Lab notes: an antibody Fv against a BON domain-containing protein

The target was a BON domain-containing protein from Nitrospirillum amazonense, possibly one domain of a longer chain. The binder was an antibody Fv made of a heavy variable domain (VH) and a light variable domain (VL). The structures and the effects on binding described here all came from computation, so they are reasoned guesses and not measurements.

Target sequence: MPRLPEVPLAFVVSAALRRHSLLSLQWLSVSGTGSEVTLRGRVDNWPLRTLAEHIAWAVPGVARVHNLVDVEP

Starting binder, VH then VL: VH: QVQLVQSGAEVKKPGASVKVSCKASGYTSTAYVMHWVRQAPGQGLEWMGYISPGSGSPEYNQKFKDRVTMTRDTSTSTVYMELSSLRSEDTAVYYCARYDFLDDEKLYWGQGTLVTVSS VL: DVVMTQSPLSLPVTLGQPASISCRSSQSLLDRRGNNWLHWFQQRPGQSPRRLIYKASNRDSGVPDRFSGSGSGTDFTLKISRVEAEDVGVYYCSQFLKLPLTFGGGTKVEIK

Structure prediction before any mutation:
């Protein structure tokens, strides 16, 4: 197969975060280049901040996650 | 089912560093963080930070950020906490504590590691 | 940082009698989903801490039903309905809402 156009990992991560039921009330955004993604926004508690990072890390091809999400109950 | 086994007690001089290990065994998911909490003799509990073993990303209590380094070795299911520039007030039992944020938020504790800092 | 304040610091109780421990936080521990991120820990002499109650009122697995937690927002209470000899130890409240995680100063429960 020829090499397919690469979908930016930030887009894949963002879609994964939006689909997760525990994050439904959270304000999250994703940016990044290459294999690095940066998470920003607000979540209700620190476990949700860690969950967002875990989801991002689980996306194939992600090598680094910058977690800048704030905890704001 | 999850068991956390920490490295043994250590005696250090002021100015030295200590590296405490915490090895997980039993059932292991990837959806957890490893916290480090210390307890000086006769005192309460103080949170030092955590590391995410998946990403390797640590979060440090600001109090310790200049002296603490947390790392992991995924091949051995082990996390490490290194505290540098030791002072007598760093004498404490150091605990690792695993927080599983998807498995009913379960929390598991290691047995503790006594670090004594004396002249 | 969220400051956690416990009272009393020392709690001598008679075997078989109730005990009650108060915990106050400097900020609300209530999230938008209605959870109070307040946990209670027990540390028996010579042992690691053990979580008894999570999210203010939920007993952890294997915790006897004589332990109960209540409260919301900034004011929380741990109750032991009938103290047993094995309940001797230090009890800590803790907030797990924001980093840094913070603990109360502890309440030492003793049989008098």
């Amino acid at each position: 197969m020829p090499r397919l156009p690469e979908v930016p990992l930030a887009f894949v991560v963002s879609a994964a975060l939006r689909r997760h039921s525990l994050l439904s009330l959270q304000w999250l955004s994703v940016s990044g280049t290459g294999s690095e993604v940066t998470l920003r926004g607000r979540v209700d508690n620190w476990p949700l901040r860690t969950l967002a990072e875990h989801i991002a890390w689980a996306v194939p091809g992600v090598a680094r996650v910058h977690n800048l999400v704030d905890v704001e109950p | 089912q999850v068991q956390l086994v920490q490295s043994g007690a250590e005696v250090k001089k002021p100015g030295a560093s200590v590296k405490v290990s915490c090895k997980a065994s039993g059932y292991t998911s990837t959806a957890y963080v490893m916290h480090w909490v210390r307890q000086a003799p006769g005192q309460g509990l103080e949170w030092m930070g955590y590391i995410s073993p998946g990403s390797g990303s640590p979060e440090y209590n600001q109090k310790f950020k200049d002296r603490v380094t947390m790392t992991r070795d995924t091949s051995t299911s082990t996390v490490y906490m290194e505290l540098s520039s030791l002072r007598s007030e760093d004498t404490a039992v150091y605990y690792c504590a695993r927080y599983d944020f998807l498995d009913d938020e379960k929390l598991y504790w290691g047995q503790g590691t006594l670090v004594t800092v004396s002249s | 940082d969220v400051v956690m304040t416990q009272s009393p610091l020392s709690l001598p109780v008679t075997l078989g009698q109730p005990a009650s421990i108060s915990c106050r936080s400097s900020q609300s521990l209530l999230d938008r989903r209605g959870n109070n991120w307040l946990h209670w820990f027990q540390q028996r002499p010579g042992q690691s801490p053990r979580r008894l109650i999570y999210k203010a009122s939920n007993r952890d697995s294997g915790v006897p039903d004589r332990f109960s937690g209540s409260g919301s927002g900034t004011d929380f209470t741990l109750k032991i309905s009938r103290v047993e000899a094995e309940d001797v130890g230090v009890y800590y409240c803790s907030q797990f809402l924001k980093l840094p995680l913070t603990f109360g100063g502890g309440t030492k429960v003793e049989i008098k």

Residues were numbered sequentially along each chain, without an antibody numbering scheme. In the starting model, the site was mostly a helical face of the target carrying W46, P47, T50, L51, H54 and W57, with R49 and E53 as charged neighbors. VH covered most of that face. VL sat over its edge, near target loop residues D44, N45 and P73. Each round below was compared with the best design so far, called the parent.

Round 1. It was VH Y50Q and S52D, both in CDR-H2, that were evaluated together, and the result was predicted to be a tighter binder of the target than the parent. Y50 had packed on target W46 and hydrogen-bonded to R49 and T50; Q50 kept W46 and T50 but lost R49. S52 had made little contact, whereas D52 hydrogen-bonded to target H54. A plausible reason is that two compact polar side chains suited the polar groups lying among the aromatics. The edits were not separated, and both were carried forward.

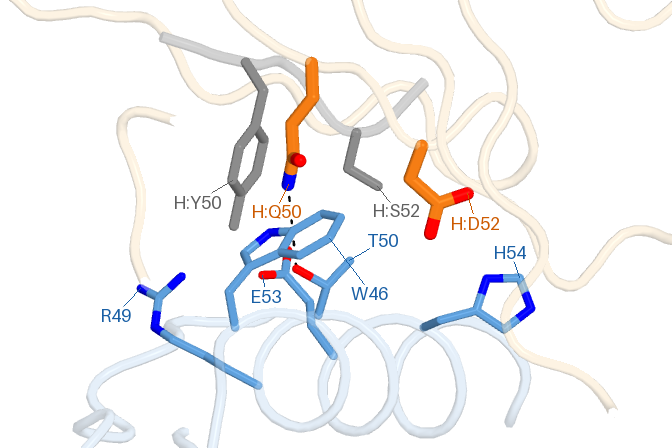
VH Y50Q and S52D beside target W46, R49, T50, E53 and H54, with old side chains in gray, new ones in orange and target residues in blue. Dashes in these pictures mark polar contacts in a single prediction; a bond that most other predictions lack is treated as absent in the text.

Round 2. According to the prediction, G54L in CDR-H2 of VH together with F96M in CDR-L3 of VL made the binder far better at holding the target. G54 had no side chain to offer, while L54 packed on target H54, W57 and A58. On VL, F96 had only grazed W46 and P47, and M96 packed on P47. The likely gain was added nonpolar surface against a largely nonpolar patch, though the share due to each edit is unknown. Both joined the parent.

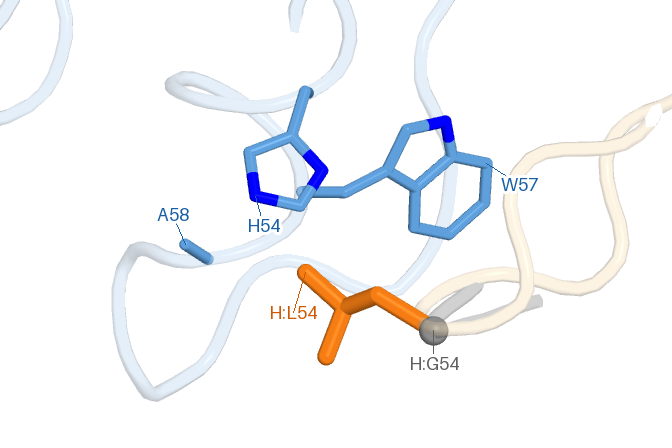
VH G54L beside target H54, W57 and A58.

Round 3. Note re F101D in CDR-H3 of VH: predicted to weaken affinity for the target. F101 had packed on target T50, L51 and H54, and D101 held none of them. Neighboring VH L102 picked up L22, P47 and L48, which evidently did not make up the difference. A small charged group probably could not replace a large aromatic one here. The parent was kept.

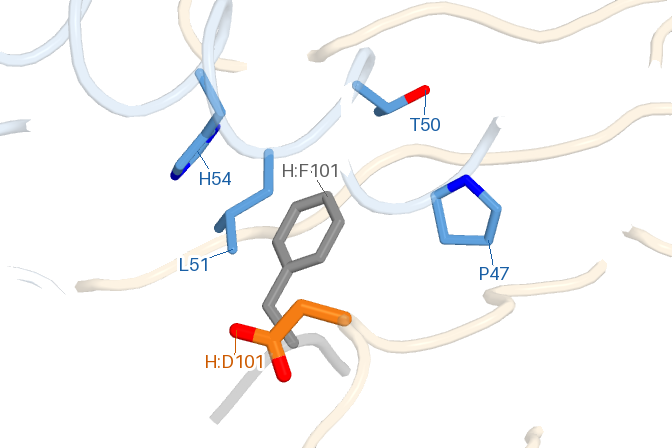
VH F101D beside target P47, T50, L51 and H54.

Round 4. The variant with R33Q in CDR-L1 and L97D in CDR-L3, both on VL, was predicted to engage the target far less strongly than the parent did. R33 had formed a salt bridge with target D44, which the uncharged Q33 could not. D97 kept its backbone pairing with W46 and its contact with N45 but lost the packing of L97 on P73. Either loss could have mattered, and the pair cannot be untangled. Neither edit was kept.

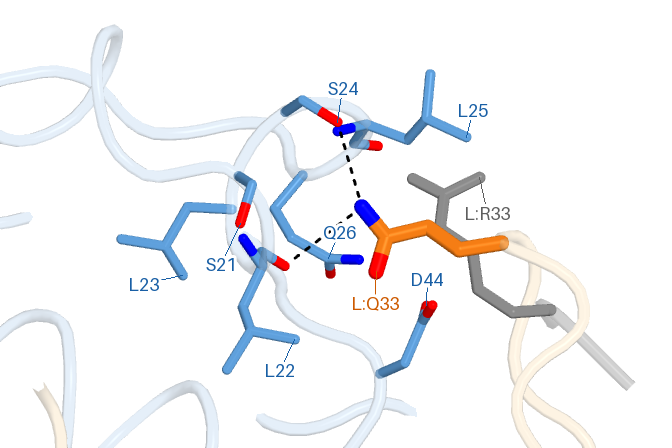
VL R33Q beside target S21, L22, L23, S24, L25, Q26 and D44.

Round 5. It was VH D52Y and VL M96Y that were evaluated, and the result was predicted to be a much looser binder of the target than the parent. Y52 still hydrogen-bonded to target H54 and added packing on T50 and E53. Y96 exchanged P47 for W46. Meanwhile VH Q50 lost its hydrogen bonds to W46 and T50, and VH L54 came off H54. Perhaps the larger rings crowded contacts that had already been in place. The parent stood.

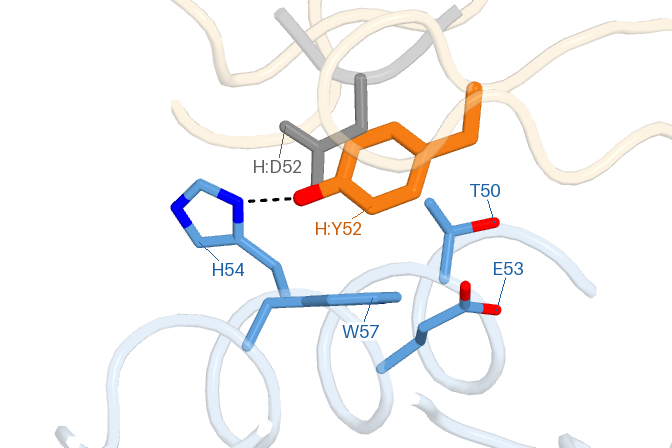
VH D52Y beside target T50, E53, H54 and W57.

Round 6. According to the prediction, L99A in CDR-L3 of VL made the binder better at holding the target. Both L99 and the smaller A99 packed on target W46. Alongside the change, VL L101 also packed on W46, and VL R33 hydrogen-bonded to the backbone of L22. The smaller side chain may have let its neighbors settle closer. This was a lone edit, so the predicted gain belongs to it, and it was carried forward.

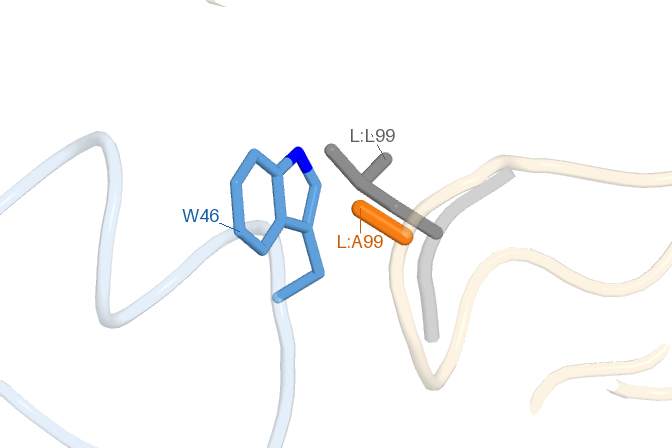
VL L99A beside target W46.

Round 7. Note re VH Q50Y and S57R, both in CDR-H2: predicted to weaken affinity for the target greatly. Y50 packed on target W46 and T50 but made no hydrogen bond to either, as Q50 had. R57 replaced a hydrogen bond to E53 with a salt bridge and still packed on W57. The new charge pair did not rescue the design, and the contacts do not show which edit cost more. The parent was unchanged.

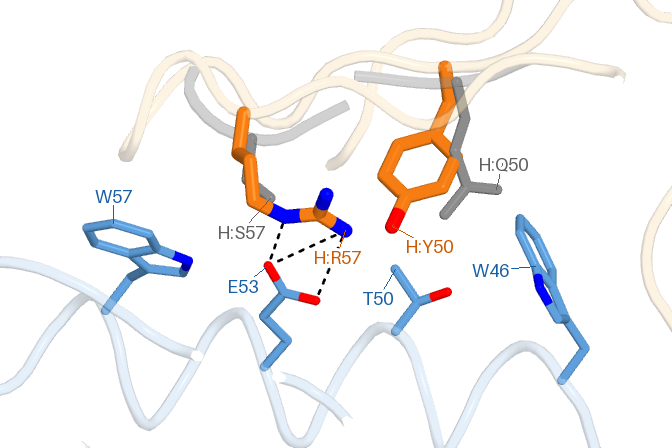
VH Q50Y and S57R beside target W46, T50, E53 and W57.

Round 8. The VH L102I variant, changed in CDR-H3, was predicted to engage the target about as strongly as the parent did. L102 had only brushed target H20 and L22, and I102 made no lasting contact. With so little at stake, swapping one aliphatic side chain for another of the same size would be expected to matter little. The edit was not adopted.

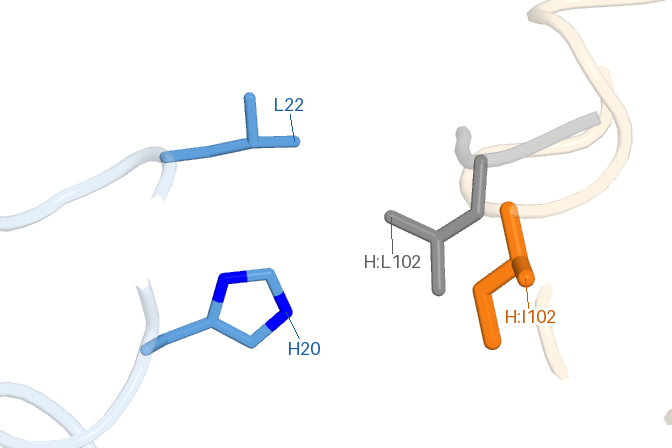
VH L102I beside target H20 and L22.

Round 9. It was VH Q50Y and L54G that were evaluated, and the result was predicted to be a looser binder of the target than the parent. Y50 again packed on target W46 and T50 without the hydrogen bonds of Q50. G54 gave up the packing of L54 on H54 and A58, as expected when a side chain is removed. The two losses came together, so neither can be blamed alone. The parent remained.

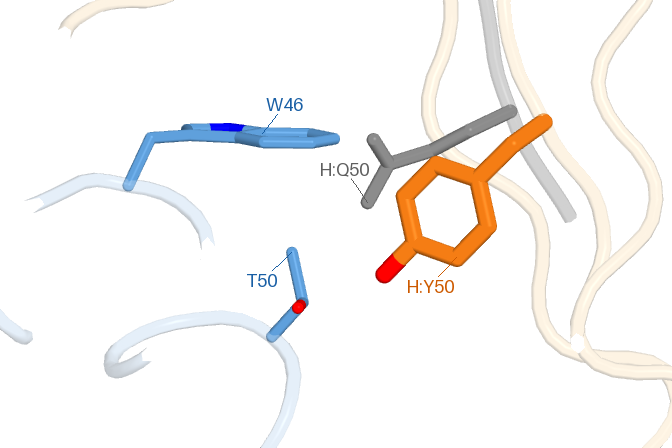
VH Q50Y beside target W46 and T50.

Round 10. According to the prediction, V33I in CDR-H1 with Q50Y in CDR-H2, both on VH, made the binder worse at holding the target. I33 kept the packing of V33 on target T50 and added W46. Y50 once more packed on both residues but lost its hydrogen bonds to them. Since I33 gained contact, the loss of polar contact at position 50 is the likelier cause, though this round did not isolate it. Neither edit was kept.

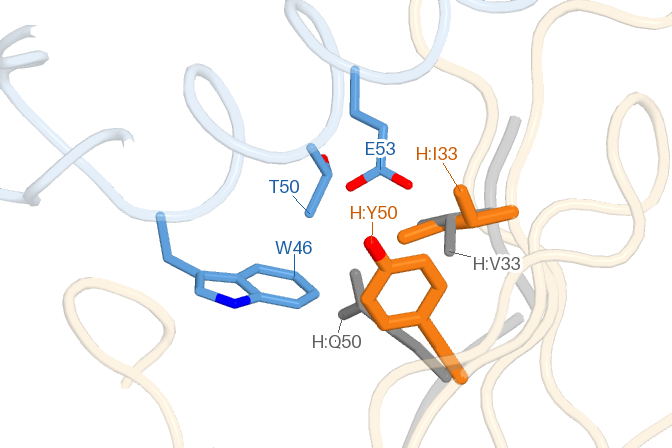
VH V33I and Q50Y beside target W46, T50 and E53.

Round 11. Note re VH V33I and L102F: predicted to leave affinity for the target about as it was. I33 packed on target T50 just as V33 had. F102 reached H20 and L51, but VH Y99 lost its packing on P47. Gains and losses may have balanced. The parent was retained.

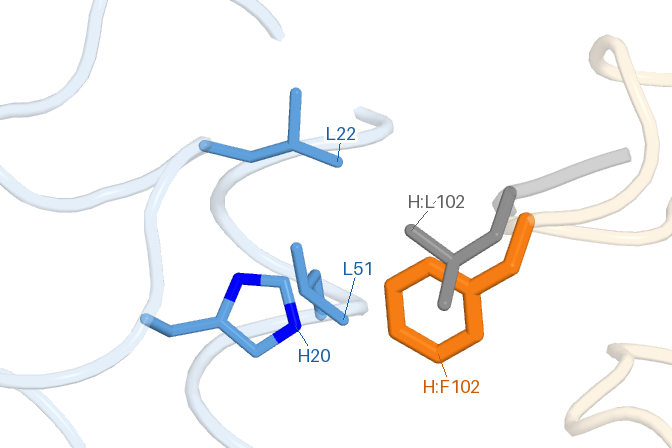
VH L102F beside target H20, L22 and L51.

Round 12. The variant with T30Y in CDR-H1 and D52P in CDR-H2, both on VH, was predicted to engage the target far less strongly than the parent did. The backbone of T30 had hydrogen-bonded to target H54, and Y30 only touched that residue lightly. P52 lost both the hydrogen bond and the packing of D52 on H54, since its side chain has no polar group. VH S57 also lost E53 and W57. The edits remain unseparated, and the parent stayed.

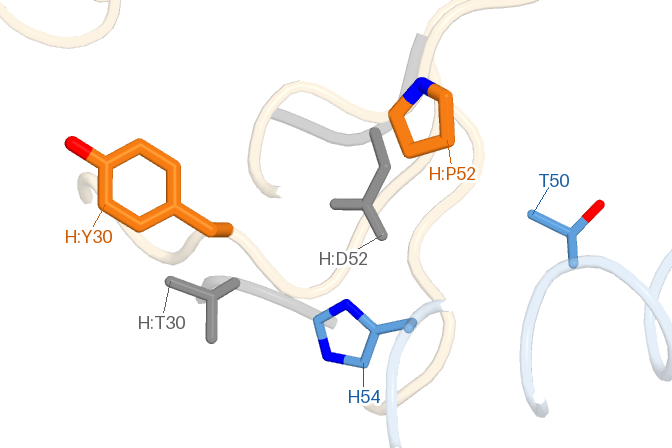
VH T30Y and D52P beside target T50 and H54.

Round 13. It was VH L54M and VL L97V that were evaluated, and the result was predicted to bind the target about as tightly as the parent. M54 packed on target H54, W57 and A58, a little more widely than L54. V97 kept P73 and the backbone pairing with W46 but lost N45. Both edits exchanged one nonpolar side chain for another, which fits the small net effect. Neither was adopted.

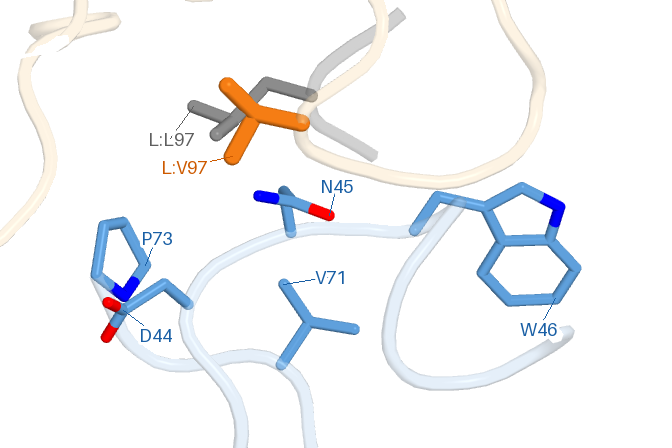
VL L97V beside target D44, N45, W46, V71 and P73.

Round 14. According to the prediction, L97Y in CDR-L3 of VL made the binder worse at holding the target. Y97 kept target N45 and the backbone pairing with W46, and it gained a hydrogen bond to the backbone of E72. It lost P73, however, and so did VL R32 and K98. The bulkier ring probably disturbed the packing around that proline. This was a lone edit, and it was set aside.

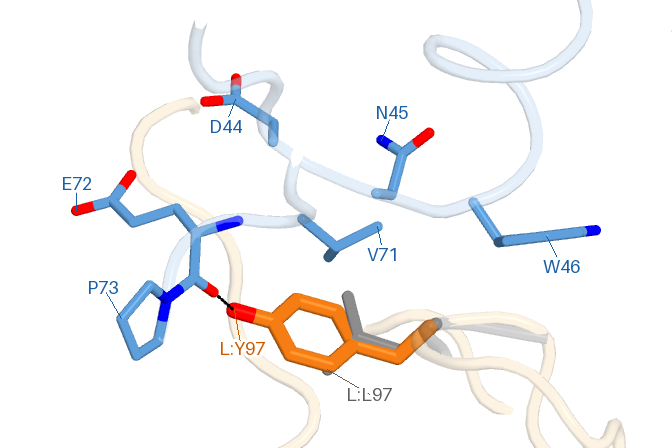
VL L97Y beside target D44, N45, W46, V71, E72 and P73.

Round 15. Note re Y99R in CDR-H3 of VH and D31R in CDR-L1 of VL: predicted to weaken affinity for the target. R99 still packed on target P47. R31 replaced a like-charged neighbor of D44 with an opposite charge and hydrogen-bonded to the backbone of D44, but the hydrogen bond of D31 to N45 was gone. The contacts do not clearly explain the result. The parent was kept.

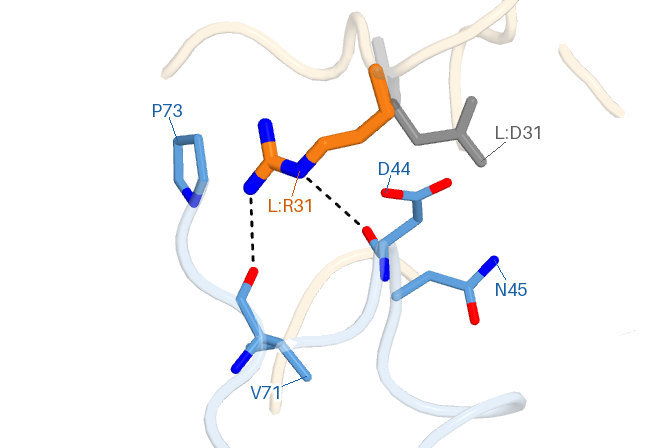
VL D31R beside target D44, N45, V71 and P73.

Round 16. The VL K98R variant, changed in CDR-L3, was predicted to engage the target about as strongly as the parent did. K98 and R98 both packed on target P73, and R98 added a hydrogen bond to the backbone of V71. The positive charge was preserved, and the extra bond seemed to add little. The edit was not carried forward.

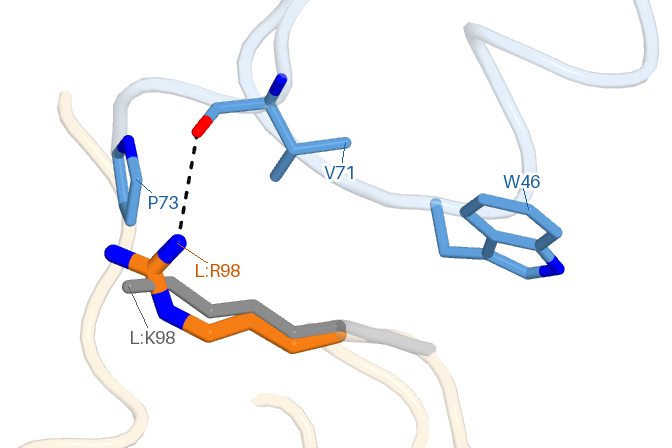
VL K98R beside target W46, V71 and P73.

Round 17. It was S55I in CDR-H2 of VH and D31A in CDR-L1 of VL that were evaluated, and the result was predicted to be a far looser binder of the target than the parent. I55 packed on target E53, H54 and W57, where S55 had touched only W57. A31 lost the hydrogen bond to N45. VH S57 lost E53 and W57, and VH F101 lost H54. The bulk of I55 may have pushed those neighbors aside, but the edits were not separated. Neither was kept.

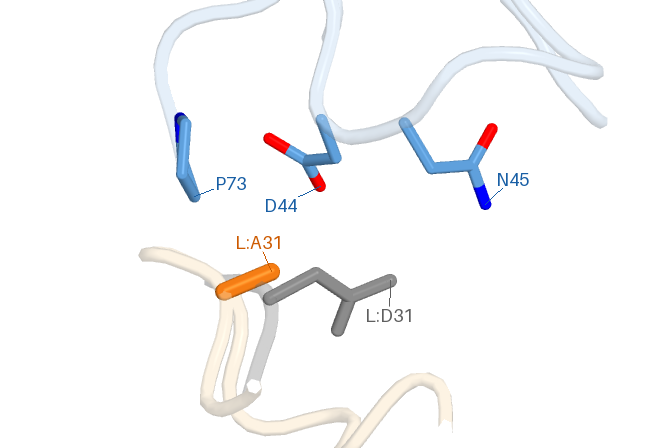
VL D31A beside target D44, N45 and P73.

Round 18. According to the prediction, E59R in CDR-H2 of VH with L97K in CDR-L3 of VL made the binder far worse at holding the target. E59 had paired with target R49 while lying near the like charge of E53. R59 reversed this, pairing with E53 and facing R49. K97 hydrogen-bonded to the backbone of P73 but lost the packing of L97 on it. Which edit did more harm is unknown, and the parent stood.

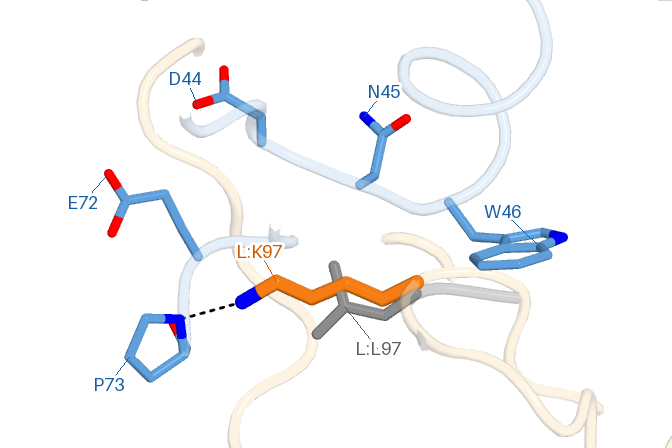
VL L97K beside target D44, N45, W46, E72 and P73.

The overall best was therefore the parent set in round 6, which carried VH Y50Q, S52D and G54L with VL F96M and L99A. It was predicted to bind far better than the starting design.

Final binder, VH then VL: VH: QVQLVQSGAEVKKPGASVKVSCKASGYTSTAYVMHWVRQAPGQGLEWMGQIDPLSGSPEYNQKFKDRVTMTRDTSTSTVYMELSSLRSEDTAVYYCARYDFLDDEKLYWGQGTLVTVSS VL: DVVMTQSPLSLPVTLGQPASISCRSSQSLLDRRGNNWLHWFQQRPGQSPRRLIYKASNRDSGVPDRFSGSGSGTDFTLKISRVEAEDVGVYYCSQMLKAPLTFGGGTKVEIK

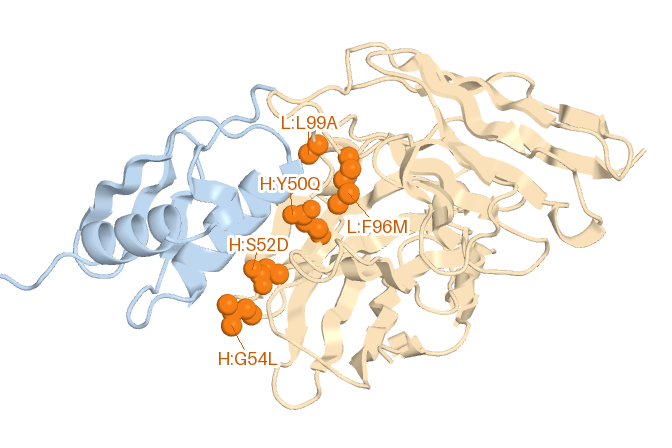
The whole final complex, with the target in pale blue, the binder in pale orange and the side chains that differ from the start as orange spheres.

For this target, the predictions favored a VH that laid nonpolar side chains on the helical face and placed small polar ones between them. The clearest VH position was 101, where an aromatic on target T50, L51 and H54 was favored and a small acid was not. Position 54 seemed to want a flexible nonpolar side chain, leucine or methionine, over H54 and A58. Position 50 appeared to favor glutamine over tyrosine, since every return to tyrosine scored worse, though always beside another edit. Aspartate at 52 looked preferable to tyrosine or proline, with the same caveat. Positions 33 and 102 tolerated changes among nonpolar side chains.

On VL, position 99 favored alanine over leucine against target W46. Position 97 called for a modest aliphatic side chain on P73: tyrosine alone was unfavorable, and aspartate and lysine appeared only in weakened pairs. Position 98 accepted either lysine or arginine. Keeping R33 near target D44 seems prudent, as does keeping VH E59 near R49, but neither was tested alone. What the predictions advise against is extra bulk or a new charge where the contacts are already close, even when the edit brings a new bond of its own.